# Fitting a minibinder to an AhpD family protein

How can a small helical protein cover a surface that mixes greasy side chains with charged ones? On this target, an alkylhydroperoxidase AhpD family core domain protein, methionines and other nonpolar residues share the site with a lysine, an aspartate and several amides. Burying the nonpolar groups is generally favorable, but polar groups cut off from water need new partners.

Target sequence: MEIKNPMEVFQNEAPEVAAAFNNLIGALSSTGGLDARTQQLIYIGMKASQGDAGAVIAHTPMAKQAGATREELKDTILLTLTVSGIKGVVTCLQGALSAYDNC

Starting binder, 91 residues: SSEEAEAREVVEEIMGNFAELYYSAKLELGTDGLDGELFDEAHREVEAAVREVMSDPDMTAEEKRRVLREKLLKILYRYAARLAEEIARRR

Co-folded model of the target and the binder:
């Protein structure tokens, strides 16, 4: 089974769109309205509401490096209860707290 | 086969997590901030894990899917931790 690099696929199949997306990233990085801690917690909340445990686990070290506390991480995931029901908590909370504790 | 299709689904999900993390780190570090070597190493680890799990004759298809997800999530986490360290160094 071949394991493709999805970023290379994007670049090769749609180079002009990929270039525009990288420019969008550059523009977002300079808006300045949110600090890195807040950006990572918002991202984690959005992904937790989708039940995306991999994204939550992967962004937990980023949030901690940016100064997020364990309590803030926990509360971010708990907030998804009012958005998507229990899914975010049962799929993401244990893994996120474990990821926080081990980095 | 159905076994391969299920494994591909797990791999594609986790590779999507890698891509999203790459763009998140790029957002934080700027255009010249990412070490392509870190991703290449992680990609090789994913390939090795897939070979190991898919070649095991003693696992059921369900066990392969579960074990593969666990292994790939660990690779993703190590990569994320290394990216966090890189961001800290560049601040």
């Amino acid at each position: 089974m071949e394991i493709k690099n999805p970023m290379e696929v994007f670049q090769n199949e749609a180079p002009e769109v990929a270039a525009a997306f990288n420019n969008l990233i550059g523009a977002l990085s300079s808006t300045g309205g949110l600090d890195a801690r807040t950006q990572q917690l918002i991202y984690i909340g959005m992904k937790a509401s989708q039940g995306d445990a991999g994204a939550v686990i992967a962004h937990t070290p980023m949030a901690k490096q940016a100064g997020a506390t364990r309590e803030e991480l926990k509360d971010t995931i708990l907030l998804t209860l009012t958005v998507s029901g229990i899914k975010g908590v049962v799929t993401c909370l244990q893994g996120a707290l474990s990821a926080y504790d081990n980095c | 086969s159905s076994e391969e299709a299920e494994a591909r689904e797990v791999v594609e999900e986790i590779m999507g997590n890698f891509a999203e993390l790459y763009y998140s780190a790029k957002l934080e570090l700027g255009t010249d901030g990412l070490d392509g070597e870190l991703f290449d190493e992680a990609h090789r680890e994913v390939e090795a894990a897939v070979r190991e799990v898919m070649s095991d004759p003693d696992m059921t298809a369900e066990e392969k899917r579960r074990v593969l997800r666990e292994k790939l999530l660990k690779i993703l986490y190590r990569y994320a931790a290394r990216l966090a360290e890189e961001i800290a160094r560049r601040r």

The binder's first helix runs along target I3, M7, I25 and H59. Its second lies beside the target's N-terminal segment, and its third crosses target A58, P61 and M62. All structures and binding effects described here are computed, not measured.

Each candidate is built from the current lead, initially the starting binder, and compared with it. Changes are made together, so any explanation resting on one of them is an inference. Target residues are labeled as such, and all others belong to the binder.

## A7Q/E20R/Y77F

With A7Q/E20R/Y77F, predicted affinity is lower. E20 forms a salt bridge with target K47 while sitting near the like-charged target D52, and arginine reverses both relationships. F77 still rests against target P61 and A99 but, lacking a hydroxyl, loses tyrosine's hydrogen bonds to the target backbone. Either change could be costly, whereas position 7 only grazes target M1 in both forms.

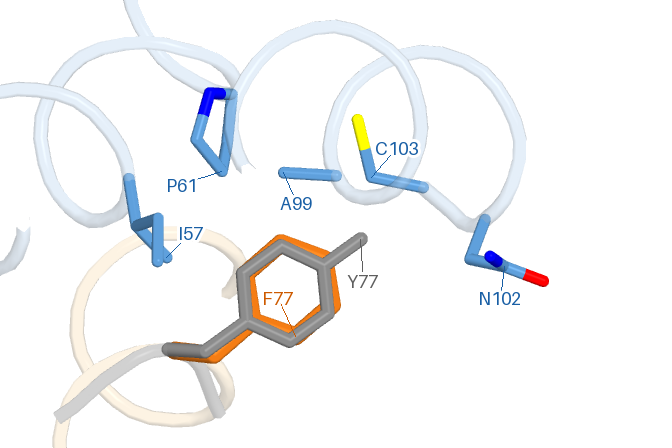
Y77F beside target I57, P61, A99, N102 and C103, with the old side chain gray, the new one orange and target residues blue. Each close-up shows one of several predicted models, with close polar atoms joined by dashes; the text counts only contacts that most of the models share.

## Y23I/L27N/I87N

This candidate, Y23I/L27N/I87N, underperforms in silico. I23 keeps the contacts with target M7 and F21. N27 gives up target L28 for a hydrogen bond to the backbone of target S29, and N87 leaves target M62 to bond with target Q65. The new polar contacts apparently fail to repay the lost nonpolar ones.

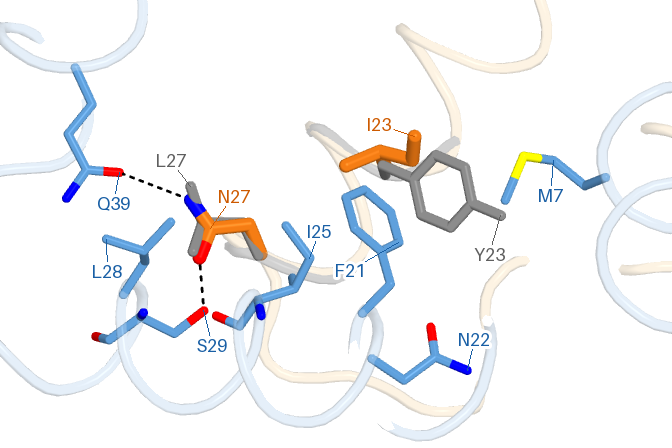
L27N and Y23I near target M7, F21, I25, L28 and S29.

## E4D/S24F/Y77H

E4D/S24F/Y77H is predicted to be harmless, though no improvement. H77 retains a ring against target I57 and P61 and a hydrogen bond to the backbone of target A99. F24 trades serine's bond to target Q40 for broad contact reaching target Y43 and M62, while E20 loses its salt bridge. Gains and losses may cancel, and D4 forfeits only a faint touch on target M1.

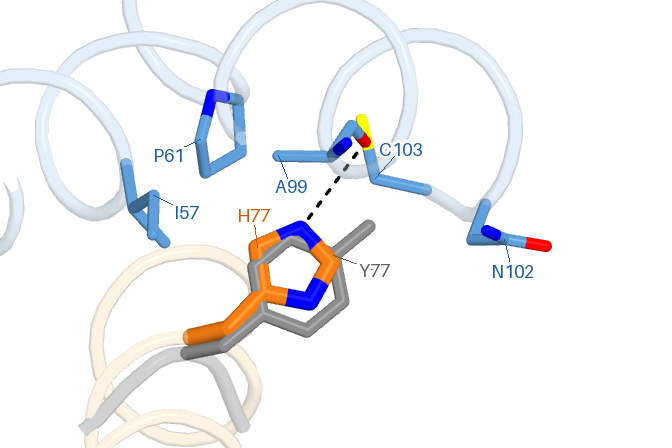
Y77H among target I57, P61, A99, N102 and C103.

## A7G/L76S/Y77R

Predicted affinity falls sharply with A7G/L76S/Y77R. Leucine at 76 covers target G54 and A58, whereas serine hardly reaches A58. R77 makes no lasting contact where tyrosine lay against target I57, P61 and A99. G7 stays peripheral, so the likely cause is the weakened nonpolar face of helix 3.

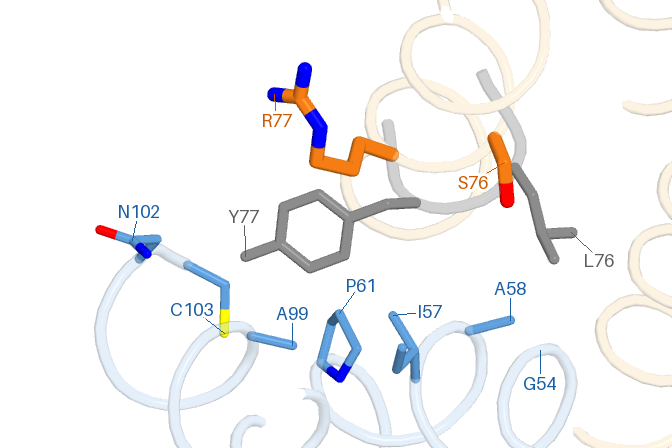
Y77R and L76S opposite target G54, I57, A58, P61 and A99.

## L21R/Y77R/A84K

The combination L21R/Y77R/A84K is predicted to be very harmful, and its position on the target cannot be modeled reliably. In the current lead, L21 lies against target A58, H59 and M62, and A84 against target P61, M62 and Q65. Together with Y77, they cover a largely nonpolar patch where long, charged side chains would probably be hard to bury.

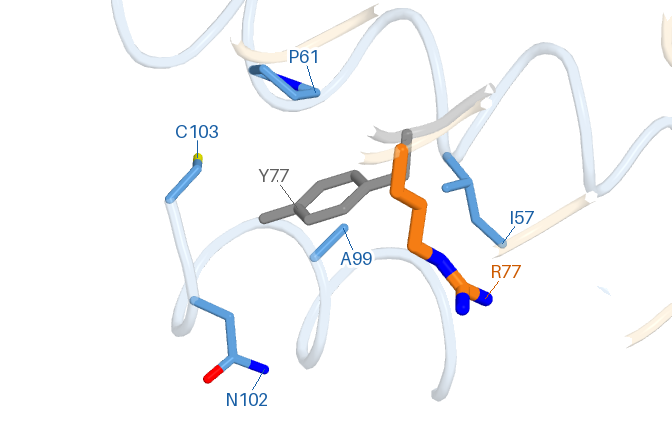
Y77R near target I57, P61 and A99, with the candidate laid onto the earlier design's pose.

## E47D/L73M/A80M

E47D/L73M/A80M underperforms badly in silico and yields no dependable binding geometry. In the current lead, E47 touches target I3, L73 skims target G54, and A80 sits against target A58. Methionine may be too large for the space at 80, although there are no trustworthy new contacts to confirm this.

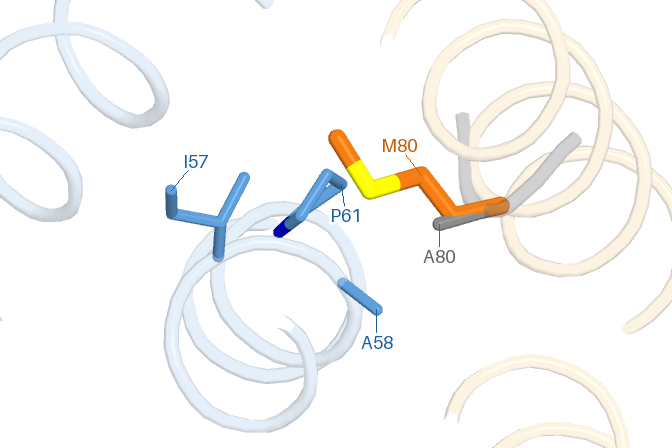
A80M beside target I57, A58 and P61.

## E20A/L73V/Y77K

The changes E20A/L73V/Y77K are predicted to diminish binding greatly. Alanine removes the salt bridge to target K47, and V73 makes only glancing contact with target I57. K77 reaches target I57 but loses target P61 and the backbone hydrogen bonds. Like arginine, lysine seems a poor substitute for a ring here.

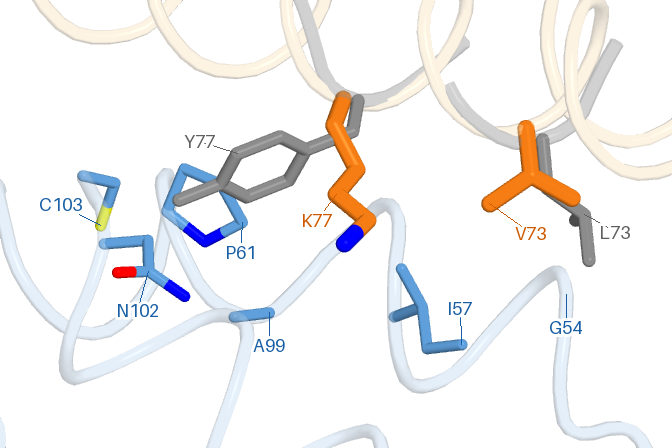
Y77K and L73V near target G54, I57, P61 and A99.

## E47Q/A80G/A81K

E47Q/A80G/A81K outperforms in silico and becomes the current lead. Alanine at 81 scarcely reaches target P61, but lysine lies against both P61 and target C103, plausibly using the hydrocarbon portion of its side chain. G80 makes only light contact with target A58, P61 and M62, and its small size may let the helix settle. Q47 keeps the contact with target I3 while shedding a charge. Elsewhere, K26 and E28 gain hydrogen bonds to target N22 and Q40, respectively. All three changes carry forward.

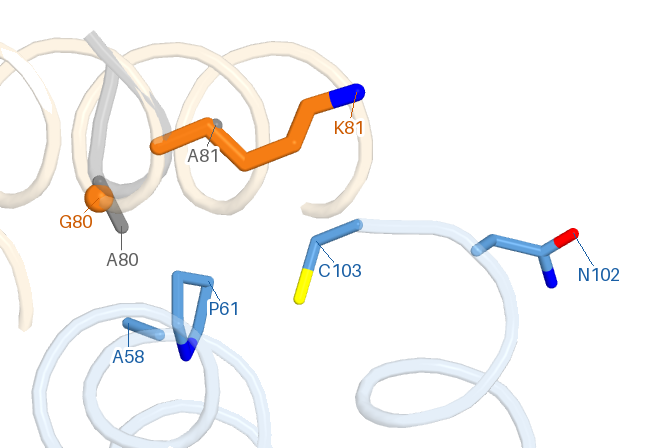
A80G and A81K beside target A58, P61, N102 and C103.

## G30A/L73F/A84E

For G30A/L73F/A84E, predicted affinity is much lower. E84 loses alanine's contact with target M62 and brings a carboxylate against target P61, a poor chemical match. F73 makes fuller contact with target G54 than leucine does, evidently without compensating. A30 stays at the margin of target S29, though replacing a loop glycine can also strain the backbone.

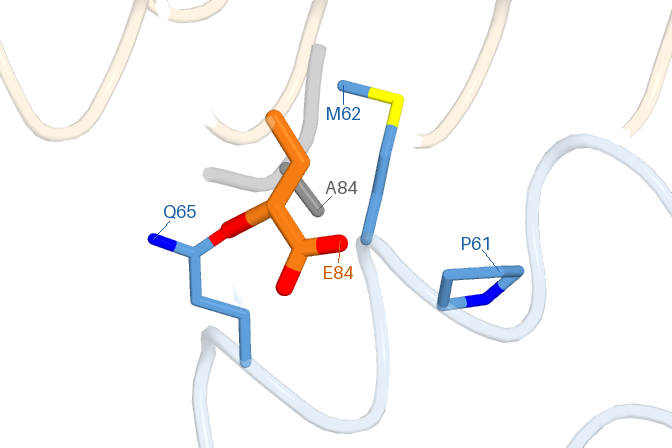
A84E against target P61, M62 and Q65.

## A19M/L21V/Y23A

A19M/L21V/Y23A leaves predicted affinity essentially unchanged. V21 preserves leucine's contacts with target A58, H59 and M62. A23 gives up target M7 and F21, while M19 keeps target M7 and extends to target P6. Added bulk at 19 may offset its removal one helical turn away.

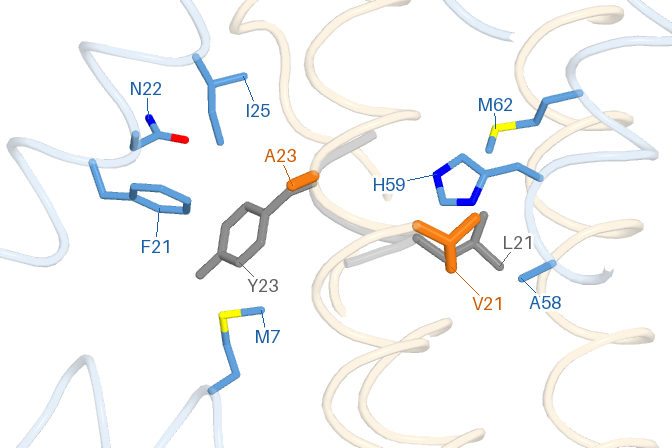
L21V and Y23A with target M7, F21, I25, A58, H59 and M62.

## L21Q/L27Y/A84F

The set L21Q/L27Y/A84F is predicted to be strongly harmful. Q21 bonds to the backbone of target A58 but loses target H59, and Y27 shifts from target I25 toward target Q39. F84 leaves target P61 and M62 for target Q65 and A66. Since phenylalanine is nonpolar, size as well as charge may matter at 84.

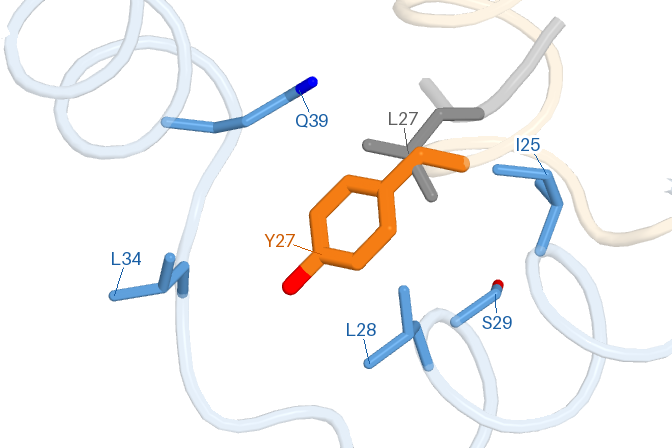
L27Y near target I25, L28, S29 and Q39.

## M15F/R65E/E85A

M15F/R65E/E85A is predicted to diminish binding. F15 contacts target I3 and P6 just as methionine does, and positions 65 and 85 have no stable target contact before or after. S24 loses a hydrogen bond to target H59, but the contacts offer no clear explanation.

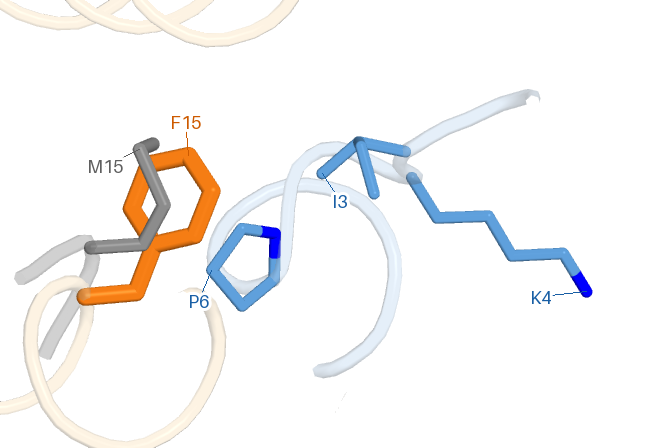
M15F beside target I3, K4 and P6.

## R8H/E20Q/L27V

Predicted affinity drops with R8H/E20Q/L27V. H8 still touches target M1, and the shorter V27 still meets target I25, L28 and S29. Q20 removes the repulsion from target D52 but reduces the salt bridge with target K47 to a hydrogen bond. That weaker pairing may contribute, as may the hydrogen bonds lost by S24 and E28.

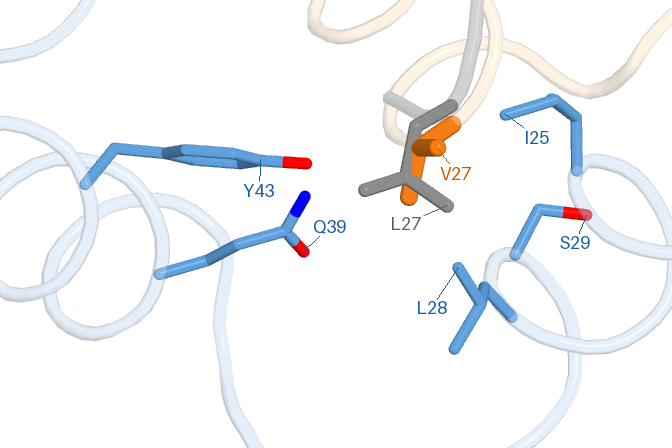
L27V facing target I25, L28 and S29.

## N17D/L21T/D40N

N17D/L21T/D40N is predicted to be harmless overall, with no net gain. D17 replaces a hydrogen bond to target D52 with a like-charge encounter, and T21 keeps target A58 and H59 but loses target M62. N40 bonds to target N5, where aspartate has no lasting contact, and may offset these apparent costs.

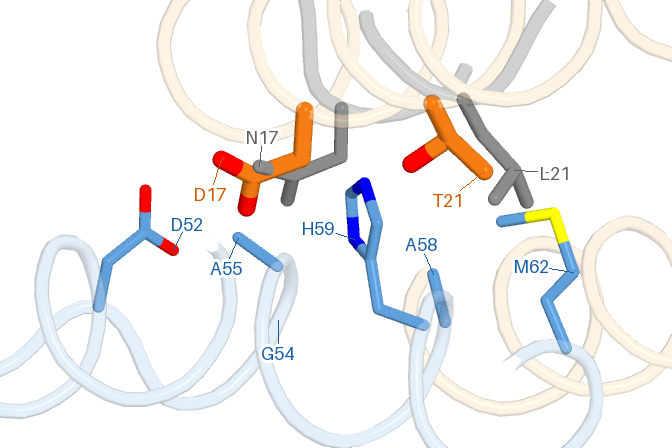
N17D and L21T near target D52, G54, A55, A58, H59 and M62.

## R8Q/L21P/Y77F

The candidate R8Q/L21P/Y77F underperforms in silico. Q8 maintains contact with target M1. P21 loses target M62 and puts a residue that cannot donate a backbone hydrogen bond inside helix 1. F77 fits broadly against the target but again lacks the bond to target A99, a loss that here accompanies a decline without any change at 20.

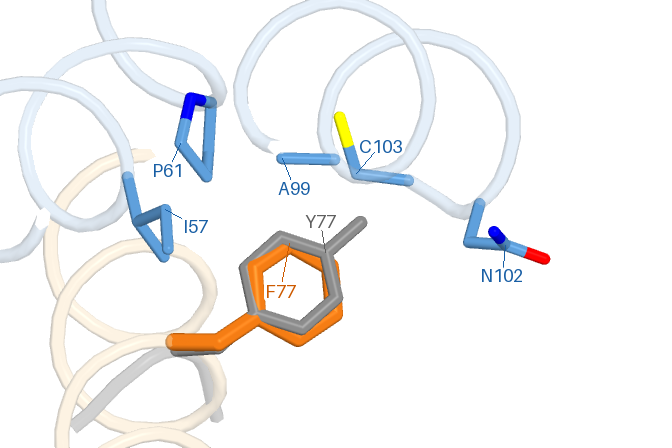
Y77F among target I57, P61, A99, N102 and C103.

## A19F/T31P/D40N

A19F/T31P/D40N is predicted to boost binding, and it becomes the current lead with all three changes retained. F19 keeps alanine's contact with target M7 and reaches target F10, extending the nonpolar interface. Threonine at 31 only brushes target G26, whereas proline rests against it and target N22, with a backbone hydrogen bond to N22. Proline may also stiffen this loop. N40 again bonds to target N5, but its earlier appearance in a neutral candidate leaves its contribution uncertain.

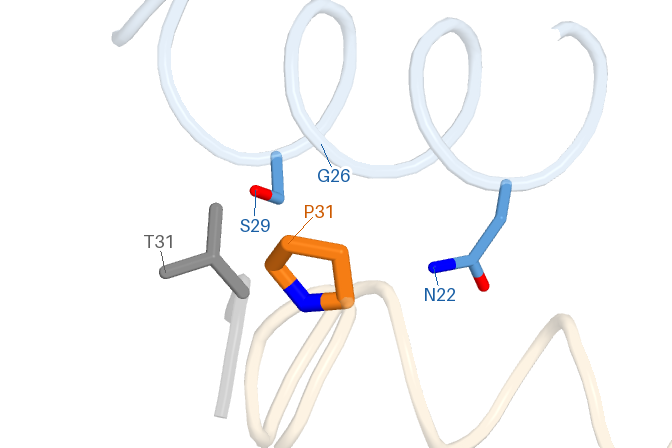
T31P beside target N22, G26 and S29.

## G36N/K74A/E85A

With G36N/K74A/E85A, predicted affinity holds level, so the current lead stands. N36 adds a hydrogen bond to target Q11 where glycine has no steady partner, and positions 74 and 85 remain out of contact. An exposed hydrogen bond may gain little because it replaces bonds to water.

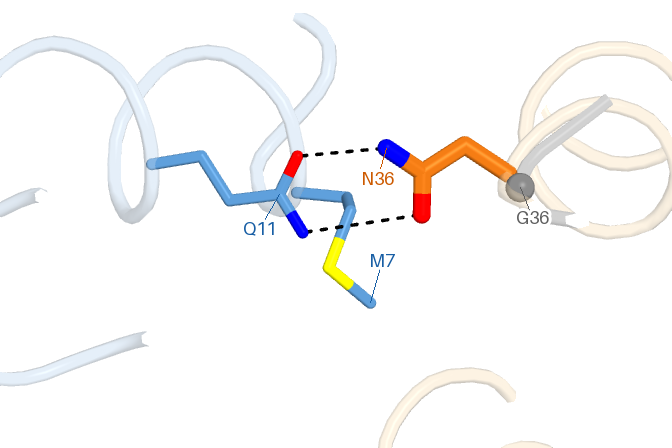
G36N near target M7 and Q11.

## The resulting design

The best design carries A19F/T31P/D40N/E47Q/A80G/A81K. It far outperforms the starting binder in silico, and its interface is modeled with confidence.

Final sequence: SSEEAEAREVVEEIMGNFFELYYSAKLELGPDGLDGELFNEAHREVQAAVREVMSDPDMTAEEKRRVLREKLLKILYRYGKRLAEEIARRR

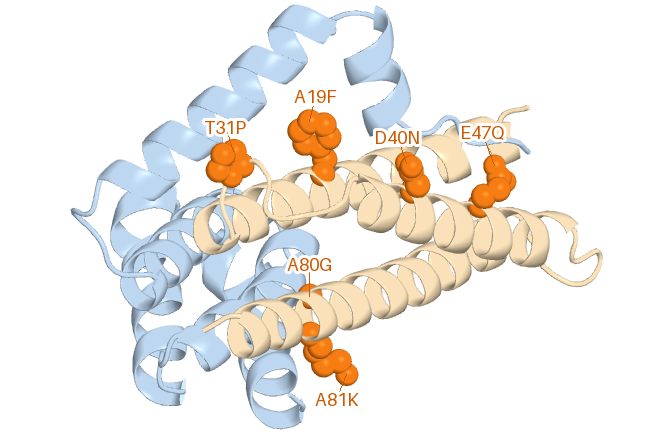
The final complex, with the target pale blue, the binder pale orange and side chains that differ from the start shown as orange spheres.

## What the target asks of a binder

The predictions favor close coverage of the patch around target I57, A58, P61 and M62. Position 77 appears to need a ring that can also hydrogen-bond to the backbone of target A99, with tyrosine retained and histidine tolerated. Small residues suit 80 and 84, leucine suits 76, and lysine at 81 reaches target C103. Position 21 accepts leucine, valine or threonine.

Elsewhere, the models favor leucine at 27 against target I25 and L28, and glutamate at 20 paired with target K47. Phenylalanine at 19 against target M7 and F10, proline at 31 beside target N22, and amides at 40 and 47 along the target's N-terminal segment all belong to improved combinations, although none is tested alone.

The predictions argue against long charged residues at 21, 77 or 84, bulk at 80 or 84, proline within helix 1, and trading nonpolar coverage for additional hydrogen bonds. They also favor keeping L73: despite its slight contact, every candidate replacing it has much lower predicted affinity, though always alongside other suspect changes.